# A minibinder for photoactive yellow protein

The target is photoactive yellow protein.

Target sequence: MSSFVDASFLSRLGQITESQANEENFGIVKVDDSGKILIYNQFESNLANVPIEKAVGKNFFTDIAICTNNRLFYGKFREGVAKGQLDVSFSYVFTYKMKPTNVQIHLYHDPSSKTYWIFVKPK

Starting binder sequence: ESEKARVIRRVLRLYEKYPDDPGYVKQVIAQNHEVLKKNKDAAEYLKKRITDKKKYSLILEVLDYILQ

Backbone model:
Amino acid sequence: MSSFVDASFLSRLGQITESQANEENFGIVKVDDSGKILIYNQFESNLANVPIEKAVGKNFFTDIAICTNNRLFYGKFREGVAKGQLDVSFSYVFTYKMKPTNVQIHLYHDPSSKTYWIFVKPK
Amino acid sequence: ESEKARVIRRVLRLYEKYPDDPGYVKQVIAQNHEVLKKNKDAAEYLKKRITDKKKYSLILEVLDYILQ
Repeated sequence: MSSFVDASFLSRLGQITESQANEENFGIVKVDDSGKILIYNQFESNLANVPIEKAVGKNFFTDIAICTNNRLFYGKFREGVAKGQLDVSFSYVFTYKMKPTNVQIHLYHDPSSKTYWIFVKPK
Repeated sequence: ESEKARVIRRVLRLYEKYPDDPGYVKQVIAQNHEVLKKNKDAAEYLKKRITDKKKYSLILEVLDYILQ
């Protein structure tokens, strides 16, 4: 399945501000190589019911989106960090307050800024 | 093999094969939530077979949501 995030957007990731991320109609989470949240956009905040101020600075996989802490999601992220390469898209089910929610995920490493991105689109 | 039997077999196989990754088993249950909602006996059966309640609390929470 191809990604819902277009190439022109991916090319601009090094310049994307928090304010610009908040303008998008899909979830955008910028993390460092440990999974620490640097940007958590308004769409994702609304989708996950997690205030932005409570998410930034926390670990996406172990603190915020615990349903991703497995070999299918966090494992893919760790493998990408180890290789210095990450550009994968896959279907996933988030369990926000136990409610299954079908999403499309795109994990991406931006080599110019050396940051990692998690894009989330509800199906 | 029926759809619910296929789901049961897959979940239990992963439960046995990946004891160190209960989140993987939880993801597979979540991916099949509609099948389990239509076949609540399968969800009840999985709940009985997953016996380590502390280790698999997140899985049991998803199954309880499906069963309500």

Every structure and binding effect described here is computed rather than measured.

## Helices 1 and 2

The first candidate changes the binder's Lys17 to Glu, and its predicted affinity is seemingly higher than that of the starting design. Neither side chain at this helix 1 position keeps contact with the target, and binder Gln27 loses its packing against target Val93, so the contacts do not explain the gain. Glu17 is carried forward.

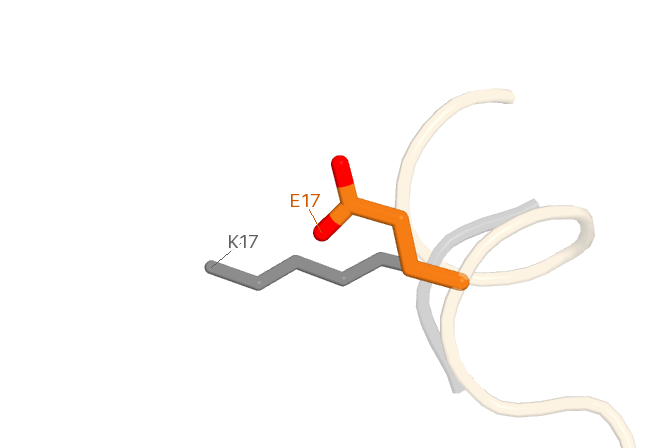
Lys17 to Glu, with no target residue near enough to draw; close-ups show the old side chain in gray, the new in orange and target residues in blue. These views use one predicted model apiece and draw its polar contacts as dashes; the description keeps to bonds found in a majority of the models.

Under His33 to Ser, in helix 2, predicted affinity moves sharply downward. The histidine rests against target Pro100, while serine makes no lasting contact, and hydrogen bonds to target Asn70 and Tyr92 disappear elsewhere. Ring-to-ring contact with the proline probably steadies the helix, so His33 stays.

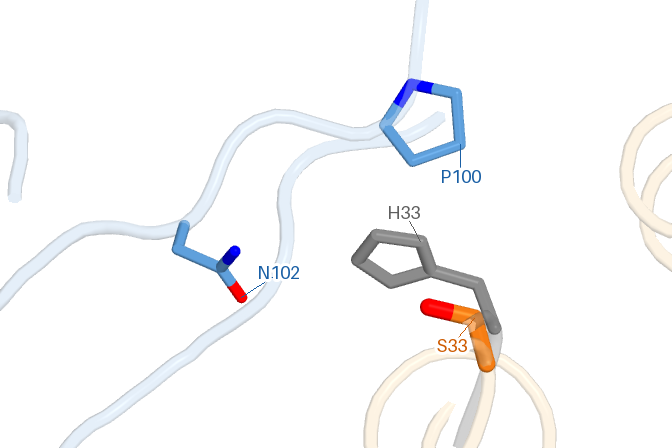
His33 to Ser, with target Pro100 and Asn102.

## Helix 4 and its neighbors on helix 2

If Val62 to Leu is tested, it is expected to come out ahead of the running best. Valine in helix 4 lies against target Thr95, whereas leucine only grazes Thr95 and Pro100. The longer side chain may fit better, though such light contacts hardly explain the gain. Leu62 is kept.

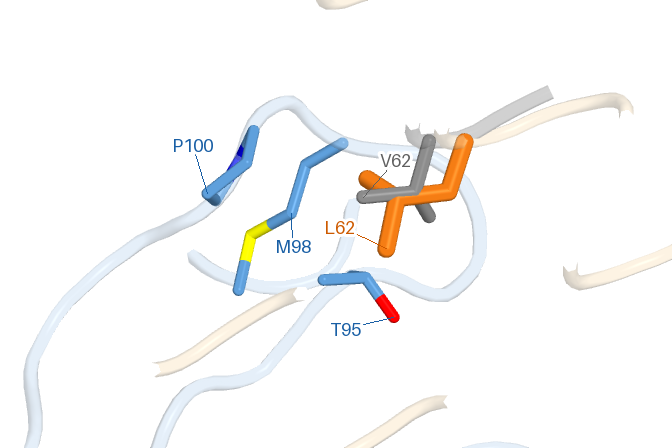
Val62 to Leu, with target Thr95, Met98 and Pro100.

The predicted affinity conferred by Leu58 to Ile trails that of the running best. Neither helix 4 residue holds a contact with the target in these models. Isoleucine branches closer to the backbone and suits a helix less well, which may be the cost. Leu58 remains.

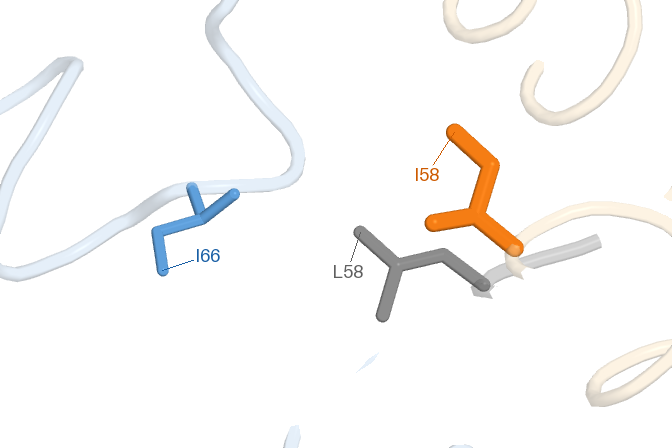
Leu58 to Ile, with target Ile66.

Pairing Gly23 to Lys with Leu62 to Trp gives a far lower predicted affinity. Previously, the backbone of Gly23 in helix 2 hydrogen-bonds to target Asn70, and Leu62 brushes target Thr95 and Pro100. The variant cannot be placed reliably on the target, so its contacts are unknown. Either larger side chain might crowd the interface, and both are dropped.

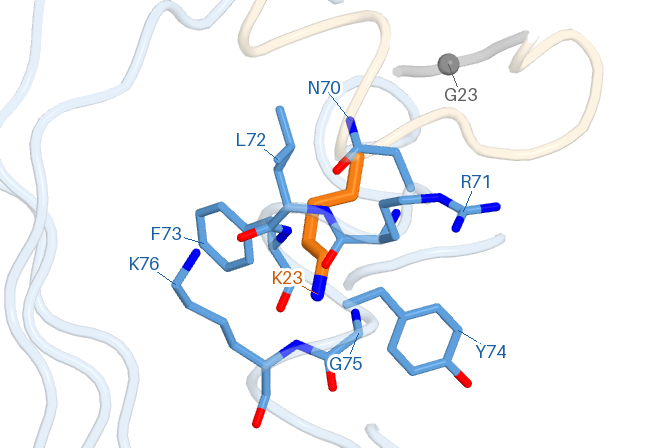
Gly23 to Lys, with the variant laid onto the earlier design's pose beside target Asn70 through Lys76.

Under Lys26 to His and Glu61 to Lys, modelled affinity moves upward. His26, in helix 2, preserves the hydrogen bond to target Thr95 and also lies against that residue. Lys61, in helix 4, skims target Met98, where glutamate had no lasting contact. Binder Leu58 and Leu62 settle against target Cys67 and Thr95, respectively, although some contacts with target Asn70 and Arg71 lapse. Closer packing around Thr95 may be responsible, but neither edit can be credited alone. Both are carried forward.

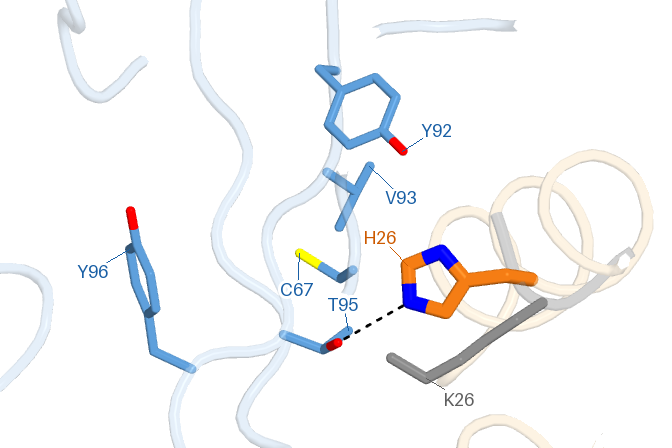
Lys26 to His, with target Cys67, Tyr92, Val93, Thr95 and Tyr96.

A candidate with His26 to Phe and Lys61 to Ile is predicted to fall far behind the running best. Phe26 touches target Cys67 and Thr95 but cannot supply the side-chain hydrogen bond. Ile61 sits more firmly against target Met98, while binder Leu58 loses target Cys67. Leaving the threonine without its polar partner is a plausible cause, though the edits are not separated. Neither is kept.

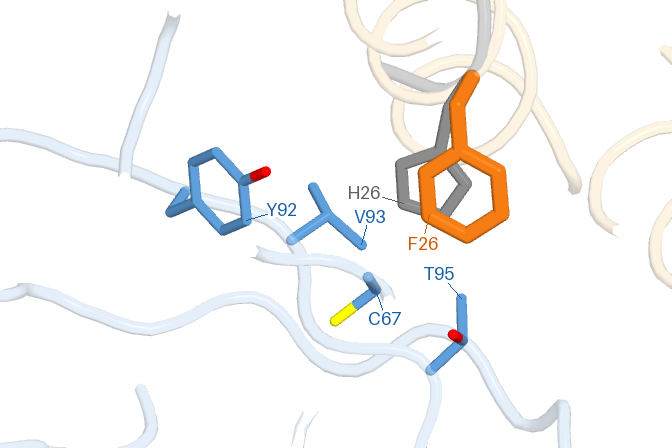
His26 to Phe, with target Cys67, Tyr92, Val93 and Thr95.

## The loop and the face of helix 4

The computed affinity conferred by Asp20 to Glu with Tyr65 to Glu trails that of the running best. Asp20, in the loop after helix 1, forms a salt bridge with target Arg71, and Tyr65, in helix 4, covers target Met98 and Lys99. Neither glutamate maintains a contact, so either loss could matter, and the pair is discarded.

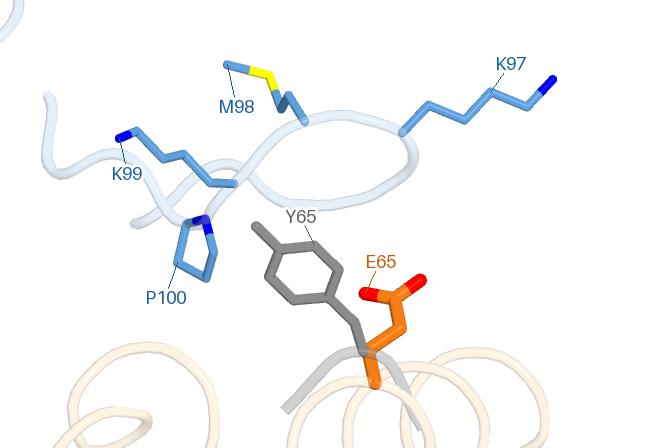
Tyr65 to Glu, with target Lys97, Met98, Lys99 and Pro100.

The Leu58 to Ala variant's predicted affinity is much lower than that of the running best. Leucine by now nestles against target Ile66 and Cys67, and alanine reaches neither. This single edit suggests that the nonpolar patch needs a substantial side chain to cover it. Alanine is rejected.

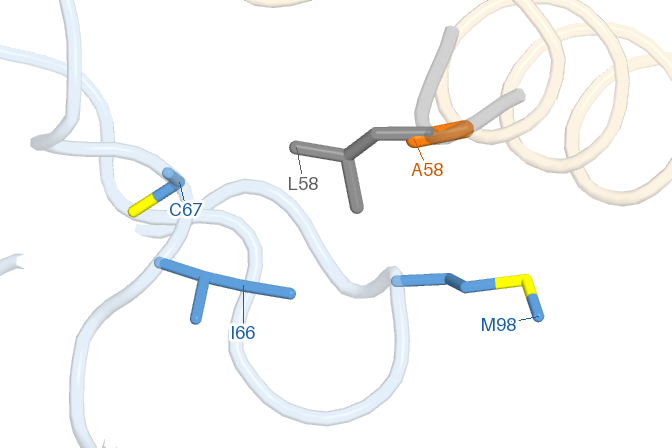
Leu58 to Ala, with target Ile66, Cys67 and Met98.

Under Leu58 to Phe and Ile59 to Ala, predicted affinity rises. The phenyl ring retains target Ile66 and Cys67 and extends to Met98, while position 59 stays clear of the target. Binder Tyr18 and Tyr24 regain target Arg71, and Gly23 recovers its hydrogen bond to target Asn70. Broader nonpolar coverage is an attractive explanation, although Ala59 may contribute indirectly. Both edits join the running best.

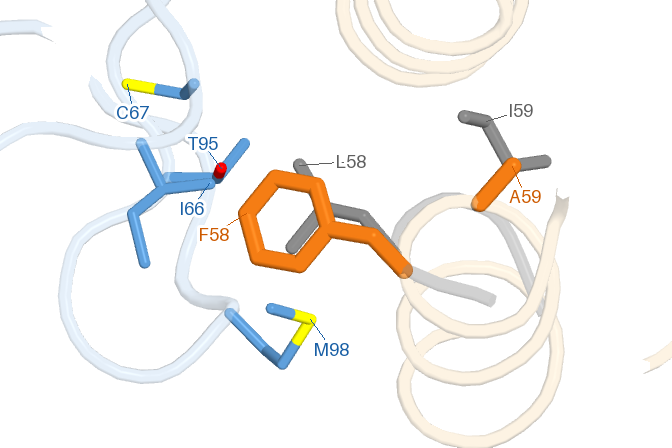
Leu58 to Phe and Ile59 to Ala, with target Ile66, Cys67, Thr95 and Met98.

If Arg13 to Glu and Phe58 to Met are tested together, they are expected to finish behind the running best. Position 13, in helix 1, has no stable target contact either way. Met58 holds target Ile66 and Cys67 but gives up Met98, as does binder His26. A flexible chain may fill this space less well than a ring, though the charge reversal could also count. The pair is dropped.

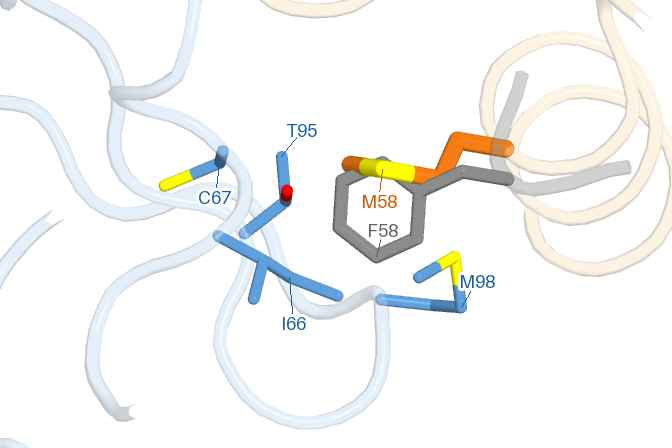
Phe58 to Met, with target Ile66, Cys67, Thr95 and Met98.

## Around target Arg71 and Met98

The modelled affinity conferred by Asp21 to Glu falls short of the running best. This loop aspartate touches target Asn70 and Arg71, engaging the arginine through both a salt bridge and a hydrogen bond to its backbone. Glutamate keeps the salt bridge but loses the hydrogen bond and Asn70, and binder Asp20 loses its own salt bridge. The extra methylene apparently upsets the network despite the unchanged charge, so Asp21 stays.

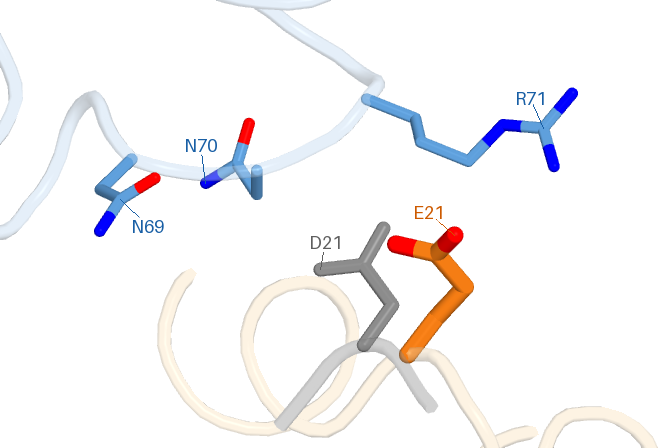
Asp21 to Glu, with target Asn69, Asn70 and Arg71.

Combining Tyr18 to Leu with Asp21 to Glu also yields a lower predicted affinity. Both loop residues go from close contact with target Arg71 to a glancing touch, and neither position 20 nor 21 forms a salt bridge. Since Glu21 is unfavorable alone, leucine's share is unclear. Neither edit is retained.

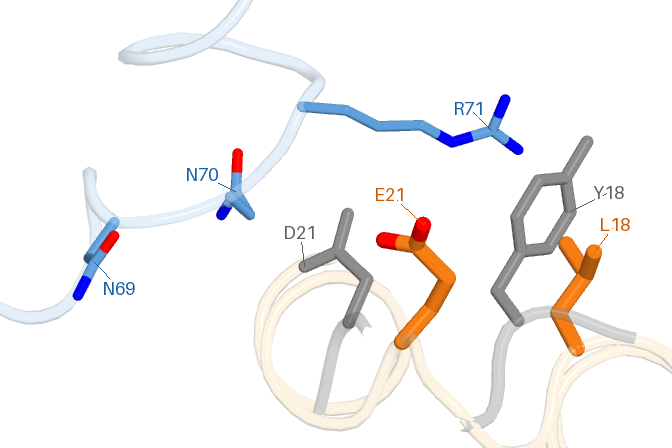
Asp21 to Glu and Tyr18 to Leu, with target Asn69, Asn70 and Arg71.

Under Asp20 to Asn and Leu62 to Phe, predicted affinity barely moves. Neutral Asn20 forfeits the salt bridge to target Arg71. Phe62 adds target Pro100 to the leucine's contacts with Thr95 and Met98, but binder Tyr65 loses target Lys99 and Pro100. Gains and losses may cancel, or each may be small. The running best is unchanged.

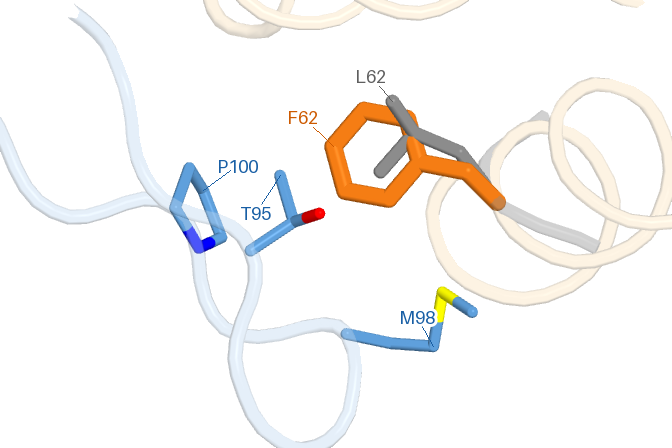
Leu62 to Phe, with target Thr95, Met98 and Pro100.

A candidate carrying Tyr24 to Phe and Phe58 to Trp should, by prediction, come out behind the running best. Phe24, in helix 2, preserves the tyrosine's contacts with target Arg71 and Leu72. Trp58 keeps target Ile66 and Met98 but loses Cys67. The indole may be too bulky to seat well, although the missing hydroxyl at position 24 could matter too. Both are set aside.

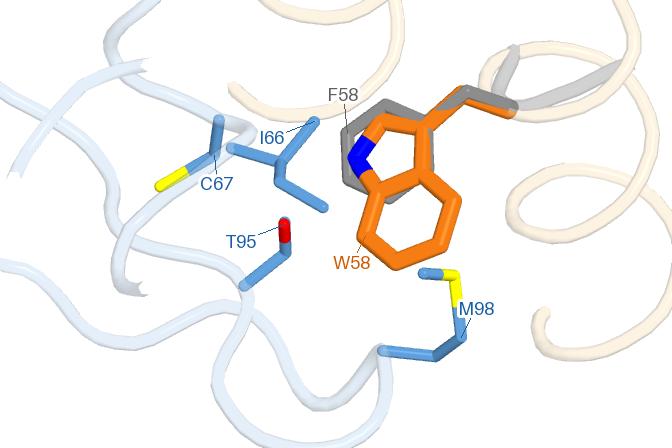
Phe58 to Trp, with target Ile66, Cys67, Thr95 and Met98.

The computed affinity conferred by Tyr65 to Phe roughly equals that of the running best. Tyrosine spans target Met98, Lys99 and Pro100, whereas phenylalanine holds only Met98, which binder Lys61 now also meets. The hydroxyl therefore seems dispensable, but removing it offers no advantage, and Tyr65 stays.

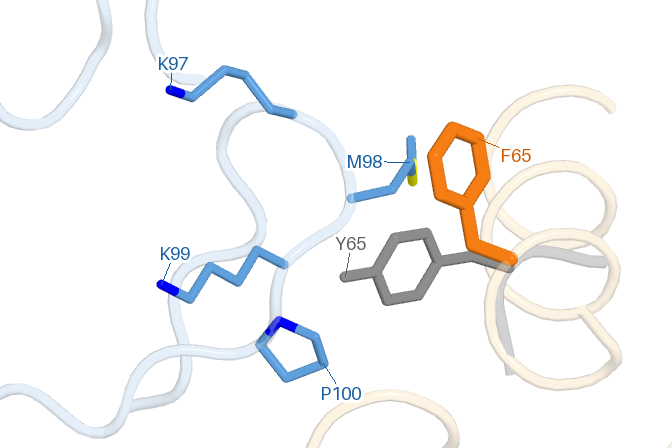
Tyr65 to Phe, with target Lys97, Met98, Lys99 and Pro100.

## What the target wants from a binder

The best design overall carries Glu17, His26, Phe58, Ala59, Lys61 and Leu62. Its interface is modelled with confidence, and its predicted affinity is far above that of the starting design.

Final binder sequence: ESEKARVIRRVLRLYEEYPDDPGYVHQVIAQNHEVLKKNKDAAEYLKKRITDKKKYSFALKLLDYILQ

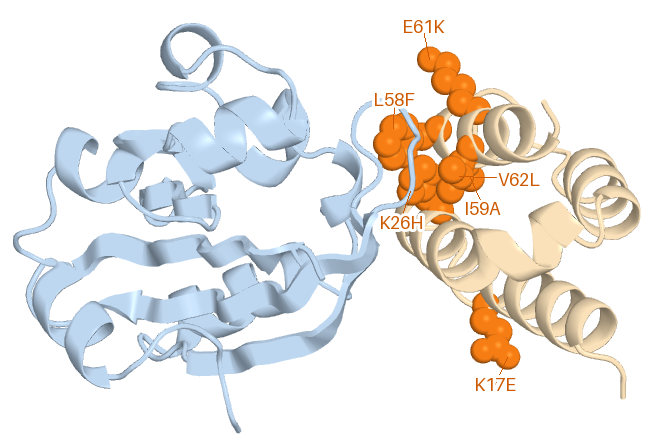
The final complex, with the target in pale blue, the binder in pale orange and side chains that differ from the start as orange spheres.

Around target Asn70 and Arg71, the predictions favor the short acidic side chain of binder Asp21, accompanied by Tyr18, Asp20, Gly23 and Tyr24. Along the target's strand and adjoining loop, they favor a hydrogen-bonding ring at position 26 for Thr95 and a histidine at position 33 for Pro100. Binder Gln27, never edited, hydrogen-bonds to target Tyr92 and the backbone of Val93.

On helix 4, the predictions favor phenylalanine at position 58 to span target Ile66, Cys67 and Met98, a nonpolar residue such as leucine at 62, and an aromatic ring at 65. They argue against shrinking positions 33 or 58, branching position 58 near the backbone, and lengthening Asp21. On the weaker evidence of paired edits, they also discourage losing the hydrogen bond at 26, placing an acid at 65, enlarging Gly23, and introducing tryptophan at 58 or 62.